Mutating a minibinder against shikimate kinase

The target was shikimate kinase from Negativicutes, an enzyme of the pathway that supplies aromatic amino acids.

Target sequence: MRIAVVGVCASGKTTLVQGLKDAGFDAYNVAQEHSCIRAFWNKHRPDILVMIDATLPAIKKRRRVSWTEERLVVQHERLRDAREHADLYLQTDDLSAAEVLEMVVAFLREKGA

The site consisted largely of loops. It centred on the target's H34, S35, C36 and I37, flanked by a patch containing Y28, V30, F40, K43 and H44, and by a region comprising the R64 to W67 loop and the helical R71.

The starting design was a 93-residue minibinder: SKIEEEAYDYLWDINKDAEELTNAKDAYEAEPSKKTFDKVMKKYNKLSKLLKKSKDIVFKSGNAEYIESYIVNYKMSEKIRSQVLKDYEKRNN

Modelled complex:
Amino acid sequence: MRIAVVGVCASGKTTLVQGLKDAGFDAYNVAQEHSCIRAFWNKHRPDILVMIDATLPAIKKRRRVSWTEERLVVQHERLRDAREHADLYLQTDDLSAAEVLEMVVAFLREKGA
Amino acid sequence: SKIEEEAYDYLWDINKDAEELTNAKDAYEAEPSKKTFDKVMKKYNKLSKLLKKSKDIVFKSGNAEYIESYIVNYKMSEKIRSQVLKDYEKRNN
Repeated sequence: MRIAVVGVCASGKTTLVQGLKDAGFDAYNVAQEHSCIRAFWNKHRPDILVMIDATLPAIKKRRRVSWTEERLVVQHERLRDAREHADLYLQTDDLSAAEVLEMVVAFLREKGA
Repeated sequence: SKIEEEAYDYLWDINKDAEELTNAKDAYEAEPSKKTFDKVMKKYNKLSKLLKKSKDIVFKSGNAEYIESYIVNYKMSEKIRSQVLKDYEKRNN
């Protein structure tokens, strides 16, 4: 079972993917937020698509960034198709990395992964 | 087509390198230093080399989405390089 993970920059995609790999899942990150190709996430035909998201206020609490809302608007535009096809979508604003991982693992186990 | 498949494979790697460059730029902005500056330049050079290598194939593909994605990442990489170089020079001169 191949699990594609997408999301905006600084949403915790890399940490989640590593946690899923450590738990024995075949997970990988897709840089859809940098692609003008609508369904870029589907290149390797994943069995499950997981999207994680964060608002700018939450990202700024986590990191010292000088981003504007425009950067996230552009990334969300590039993620539109992935959002529509996600098997699991998580807004991570009030969740720790461990909580996000736990929720995704629970979801995957219910899908028979 | 084979050309479109090869172009798409390049764009897959281009997007990975673009993500890494963007992360390095964010780290530099959060904590400007020689270490974070050097990381930006290393990531820029990696992406720039890939963009140069893949340009002909991507453009020969004739696929509008592929070409647009290439151009967006190229322009982003040059903007990041220019901004970070200018900022670093001002802080150290």

Binder helix 1 ran across the site, from the target's F40 patch past H34 to the W67 loop, while helix 3 lay against target residues H34 to I37. Each round mutated the running best and was judged against it. All structures and binding outcomes described here were predicted by computation, and none was measured.

Round 1. S69T, in helix 3, was predicted to improve binding greatly and became the running best. The serine had touched target C36 and hydrogen-bonded to its backbone. Threonine kept that bond and rested against target S35, while binder N15 gained a hydrogen bond to the S35 backbone. The added methyl group probably fitted the loop more snugly while leaving the hydroxyl in a useful place.

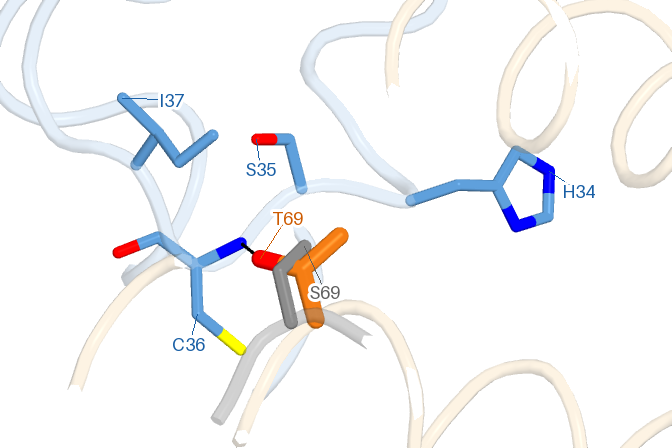
S69T beside target H34, S35, C36 and I37, with the old side chain in gray, the new one in orange and target residues in blue. Only one of the repeated predictions is pictured each time, with dashes for its possible hydrogen bonds; the discussion ignores those that don't recur across predictions.

Round 2. A18S ranked about the same and was not kept. Alanine and serine both sat against target H34 from the middle of helix 1. The hydroxyl found no hydrogen-bond partner on the target, and binder N15 lost its bond to the target's S35 backbone. Either small side chain seemed acceptable here.

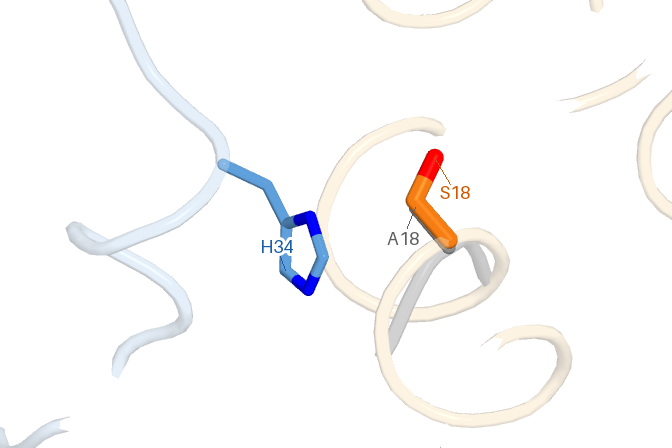
A18S next to target H34.

Round 3. E68K/V72S made a poorer predicted binder, so the running best stood. Both helix 3 residues had touched target C36. Lysine still did, whereas serine gave up the valine's contact and hydrogen-bonded to target R78. Binder N15 also lost its bond to the target's S35 backbone. Removing nonpolar cover from C36 was a plausible cost, but this round alone could not separate the mutations.

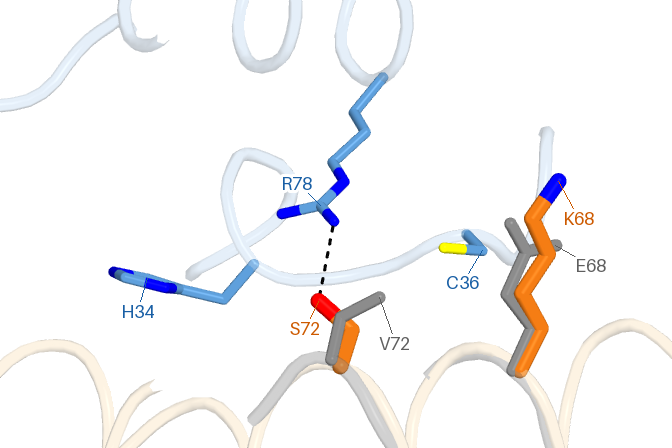
E68K/V72S with target H34, C36 and R78.

Round 4. N73D was predicted to impair binding severely and was discarded. The asparagine, in helix 3, had hydrogen-bonded to the backbone of target H34, which aspartate only grazed. The two side chains are nearly the same shape, but aspartate lacks the amide that can donate to a backbone carbonyl. Replacing that donor with a negative charge probably explained the drop.

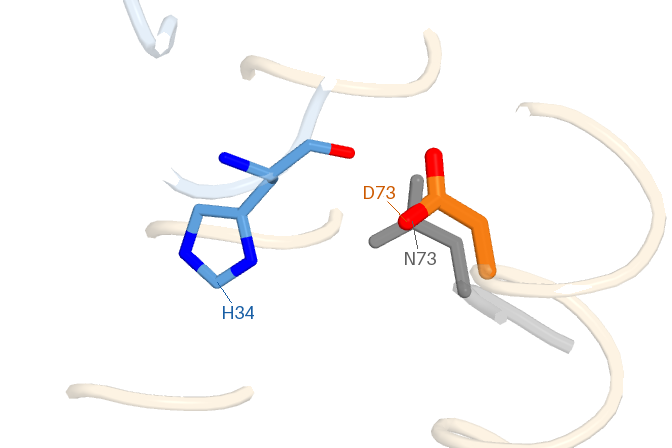
N73D beside target H34.

Round 5. N15Y ranked far worse and was dropped. From helix 1, the asparagine had nestled among target H34, S35 and F40, bonding to the S35 backbone. The tyrosine could not be placed reliably, so there were no new contacts to interpret. Its ring may simply have been too large for the space.

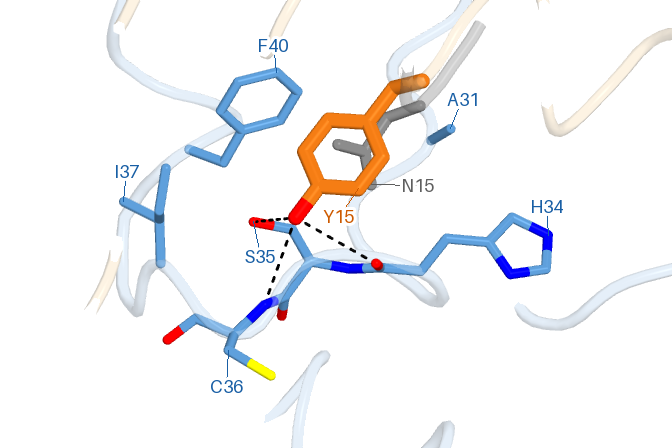
N15Y in the region of target A31, H34, S35 and F40.

Round 6. N23E left predicted binding essentially unchanged, and the running best stayed as it was. Old and new side chains alike only brushed target T14. This helix 1 position lay at the rim, where the added charge picked up no partner.

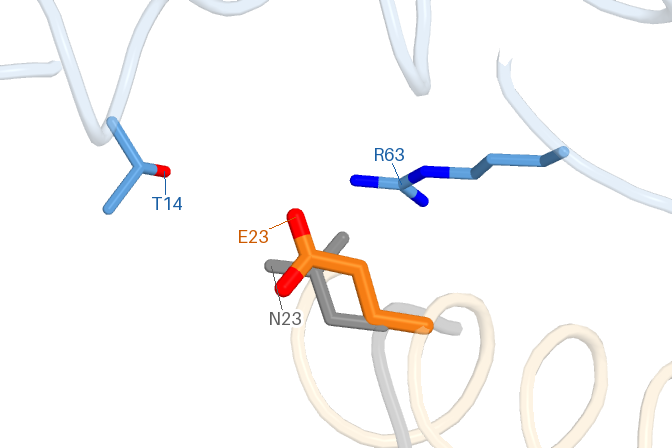
N23E with target T14 and R63.

Round 7. T69Q gave a far poorer predicted binder, so threonine stayed. Glutamine kept the bond to the target's C36 backbone, added hydrogen bonds to S35 and the H34 backbone, and spread over S35 to I37. Elsewhere, however, binder N15 lost its bond to target S35 and binder A18 lost touch with target H34. The longer side chain may have made its extra contacts at the expense of the loop's fit against helix 1.

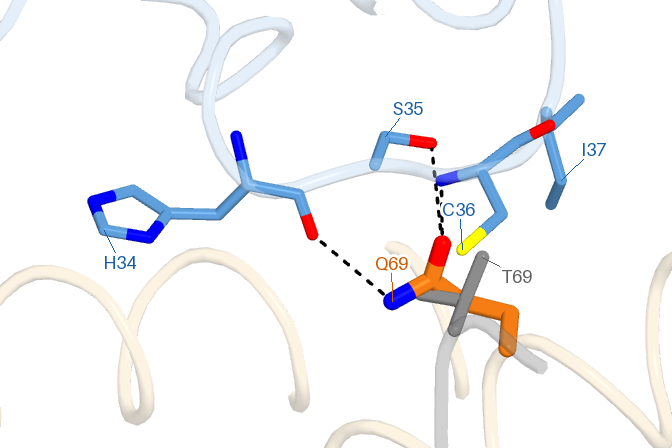
T69Q alongside target H34, S35, C36 and I37.

Round 8. N15A was predicted to improve binding and joined S69T in the running best. Alanine kept the contacts with target H34 and F40 but gave up those with S35, including the hydrogen bond. Binder E19 regained contact with target H34, as did binder D26 with target W67. A buried amide must shed water to form its bonds, and a methyl group may have avoided that cost while letting helix 1 settle better.

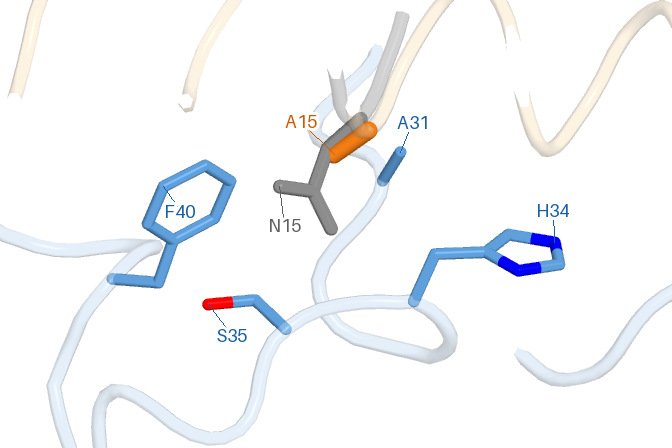
N15A among target A31, H34, S35 and F40.

Round 9. With A15E the design ranked far worse, and alanine was retained. Glutamate still touched target H34 and F40 and added a hydrogen bond to S35, but binder T69 lost its own contact with S35. That bond probably could not repay the burial of a charge in a tight space. Together with the tyrosine and asparagine results, this suggested that position 15 suited a small, nonpolar residue.

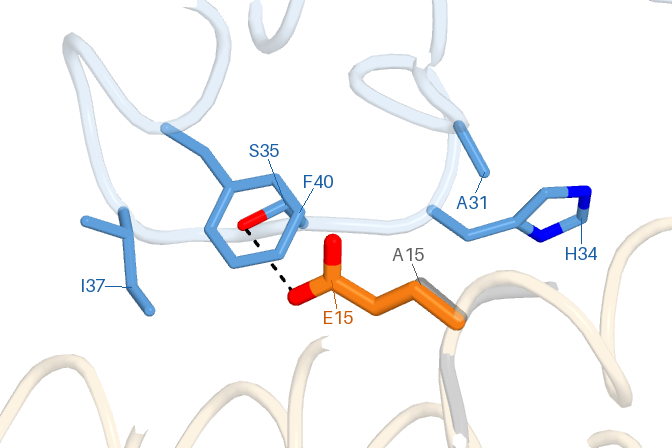
A15E among target A31, H34, S35, I37 and F40.

Round 10. N45D made no appreciable difference to the ranking and was not carried forward. The position lay in helix 2, and neither side chain made lasting contact with the target. The substitution that had been so costly at position 73 thus appeared harmless away from the interface.

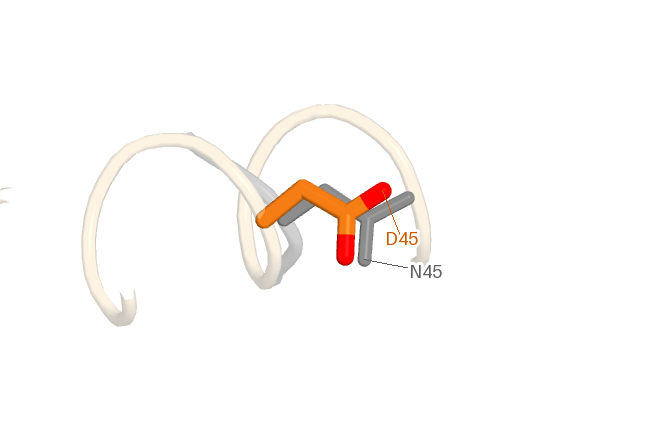
N45D, with no target residue near enough to be shown.

Round 11. E19D was about as good a predicted binder as the running best, which kept its glutamate. The shorter acid on helix 1 preserved the salt bridge to target K13, the hydrogen bond to N29 and the contact with H34, though it no longer reached A31. Both acids sat near the like charge of target E33. Keeping the polar partners apparently mattered more than side-chain length.

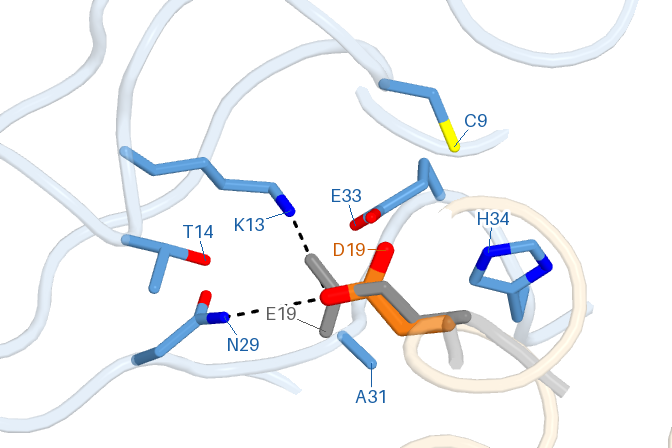
E19D with target K13, N29, A31, E33 and H34.

Round 12. D26Y ranked level with the running best and was not adopted. The aspartate, late in helix 1, had a salt bridge to target R71 and a hydrogen bond to W67. Tyrosine lost these but hydrogen-bonded to R71, stayed against V65 and W67, and reached target C9 and A10. The broader packing may have roughly offset the lost charge pair.

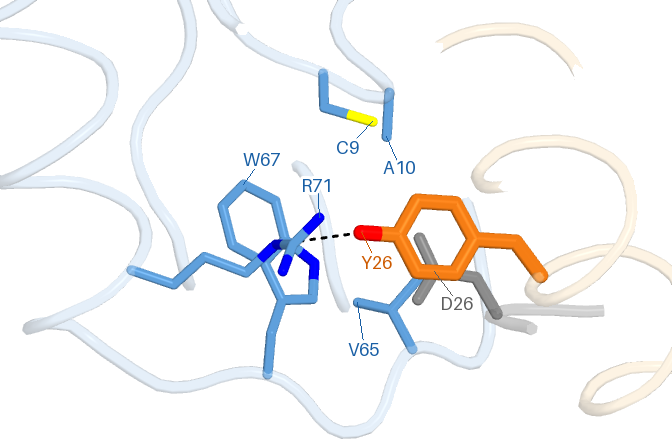
D26Y among target C9, A10, V65, W67 and R71.

Round 13. W12V was predicted to impair binding and was rejected. The tryptophan had extended from helix 1 across target Y28, V30, F40 and H44, whereas valine reached only F40 and K43. Binder A15 and E19 also lost contact with target H34. The broad ring probably covered this largely aromatic patch in a way that a short, branched side chain could not.

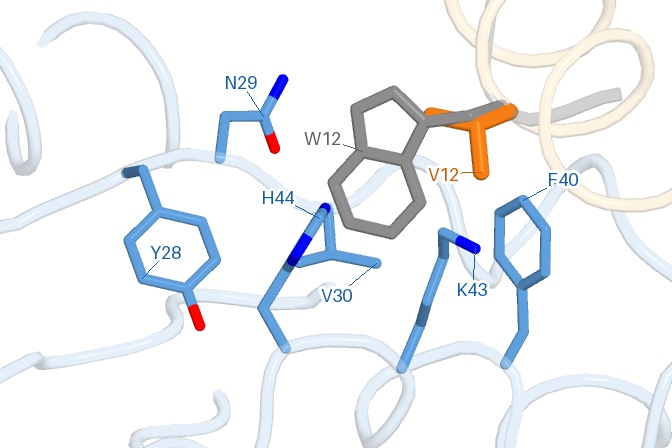
W12V facing target Y28, V30, F40, K43 and H44.

Round 14. Y8L/T22D, both in helix 1, produced a better predicted binder and became the running best. Leucine stayed against target F40 and K43, without the tyrosine's I37 contact or its bond to the F40 backbone. At position 22, threonine had simply rested on target H34, while aspartate also hydrogen-bonded to it and formed a salt bridge with target R71. Binder M76 came into contact with H34 as well. The new polar interactions offered an attractive explanation, but neither mutation was tested alone, so the credit belonged to the pair.

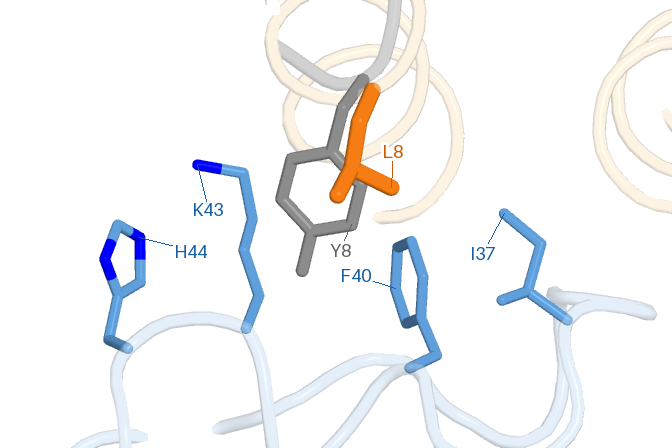
Y8L with target I37, F40, K43 and H44.

Round 15. E29Y/A30Q had little effect on predicted binding and was left behind. Tyrosine lost the glutamate's hydrogen bond to target S66 and only skimmed R64. Binder A30 had bonded to target R64 through its own backbone, and glutamine lay against that arginine and bonded to its main chain. This end of helix 1 seemed tolerant, although opposing effects could have cancelled.

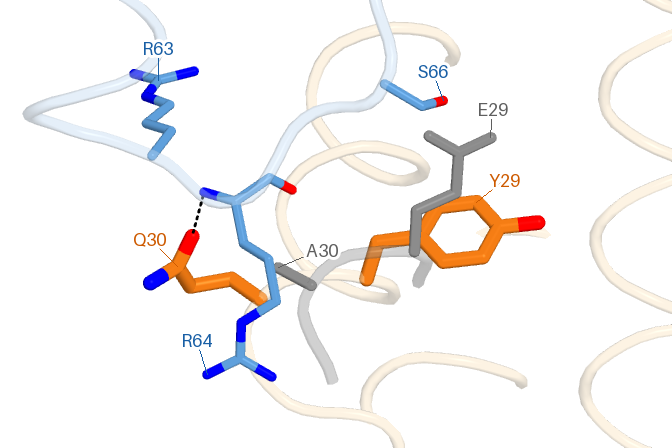
E29Y/A30Q near target R63, R64 and S66.

Round 16. E65K ranked about the same, so glutamate remained. Lysine kept this helix 3 position's contact with target I37 and added one with C36, while binder D26 lost its hold on target W67. The tolerance of a charge reversal suggested that any contribution here came from the hydrocarbon stem both side chains share.

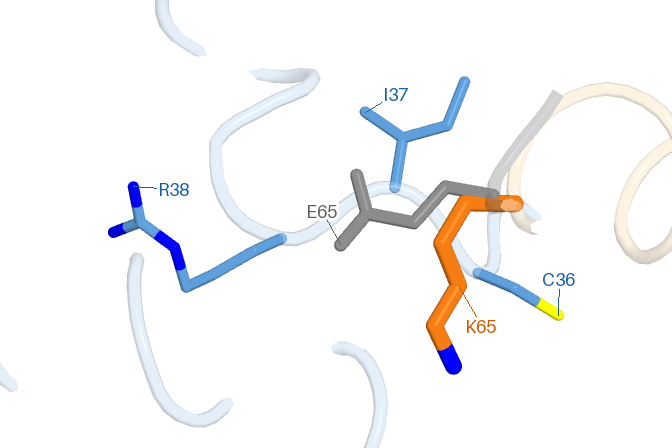
E65K beside target C36, I37 and R38.

Round 17. A18L was a poorer predicted binder and was not kept. Leucine touched target H34 as alanine had, but binder A15 and E19 lost their contacts with that histidine, and binder D22 lost its hydrogen bond to it. A new salt bridge from binder D26 to target R63 did not make up the difference. Since serine had been tolerated, the likely problem was bulk that disturbed the seating of H34.

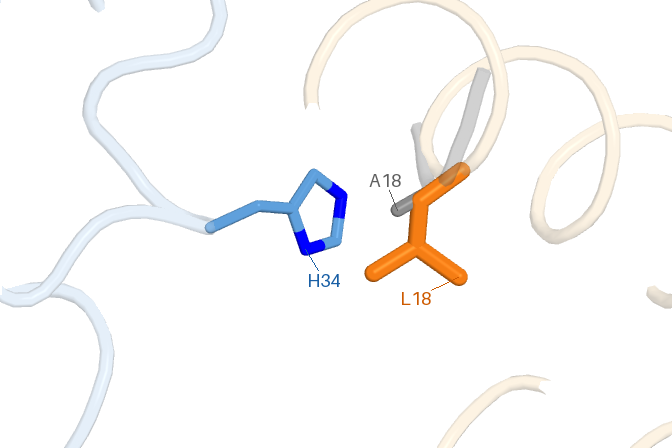
A18L next to target H34.

Round 18. E68K on its own left the ranking about where it was, and the running best was unchanged. Lysine lay against target C36 just as glutamate had. This pointed to V72S as the likelier cause of the loss in round 3, with the caveat that the binder had since acquired other mutations.

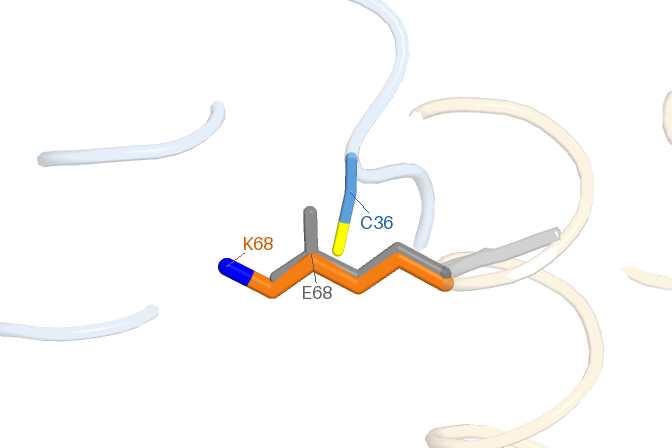
E68K next to target C36.

The overall best design carried Y8L/N15A/T22D/S69T. It ranked far better than the start, and its interface was predicted with confidence.

Final sequence: SKIEEEALDYLWDIAKDAEELDNAKDAYEAEPSKKTFDKVMKKYNKLSKLLKKSKDIVFKSGNAEYIETYIVNYKMSEKIRSQVLKDYEKRNN

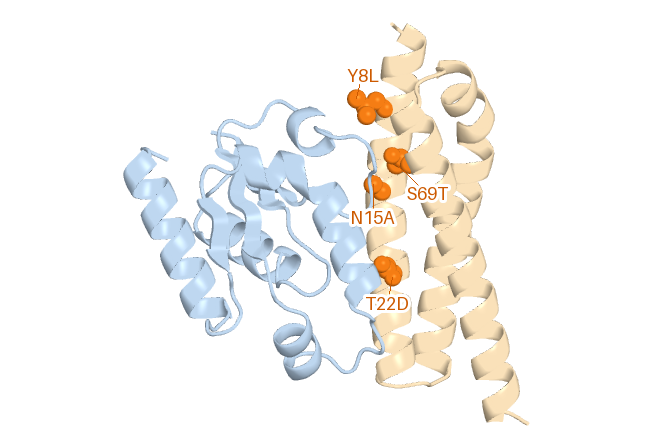
The whole final complex, with the target in pale blue, the binder in pale orange and the Y8L/N15A/T22D/S69T side chains as orange spheres.

Above all, the predictions favored a close, uncrowded fit around the target's H34 to I37 loop. On binder helix 1, that meant alanine at 15 and a small residue, alanine or serine, at 18. On helix 3, it meant threonine at 69 and asparagine at 73 to hydrogen-bond to the loop's backbone, and probably a nonpolar residue such as valine at 72 against target C36.

On either side of that loop, they favored a large aromatic residue at binder position 12 over the target's Y28, V30 and F40 patch, and the combination of leucine at 8 with an aspartate at 22 that engaged target H34 and R71. Either acid served at 19 opposite target K13, and binder positions 23, 26, 29, 30, 45, 65 and 68 accepted the changes tried without clear gain.

The changes to avoid, according to the predictions, were bulk at binder positions 15 and 18, a long side chain at 69, a negative charge at 15 or 73, and shrinking the tryptophan at 12. Around this loop, extra hydrogen bonds did not pay when the side chain making them disturbed its neighbours' contacts.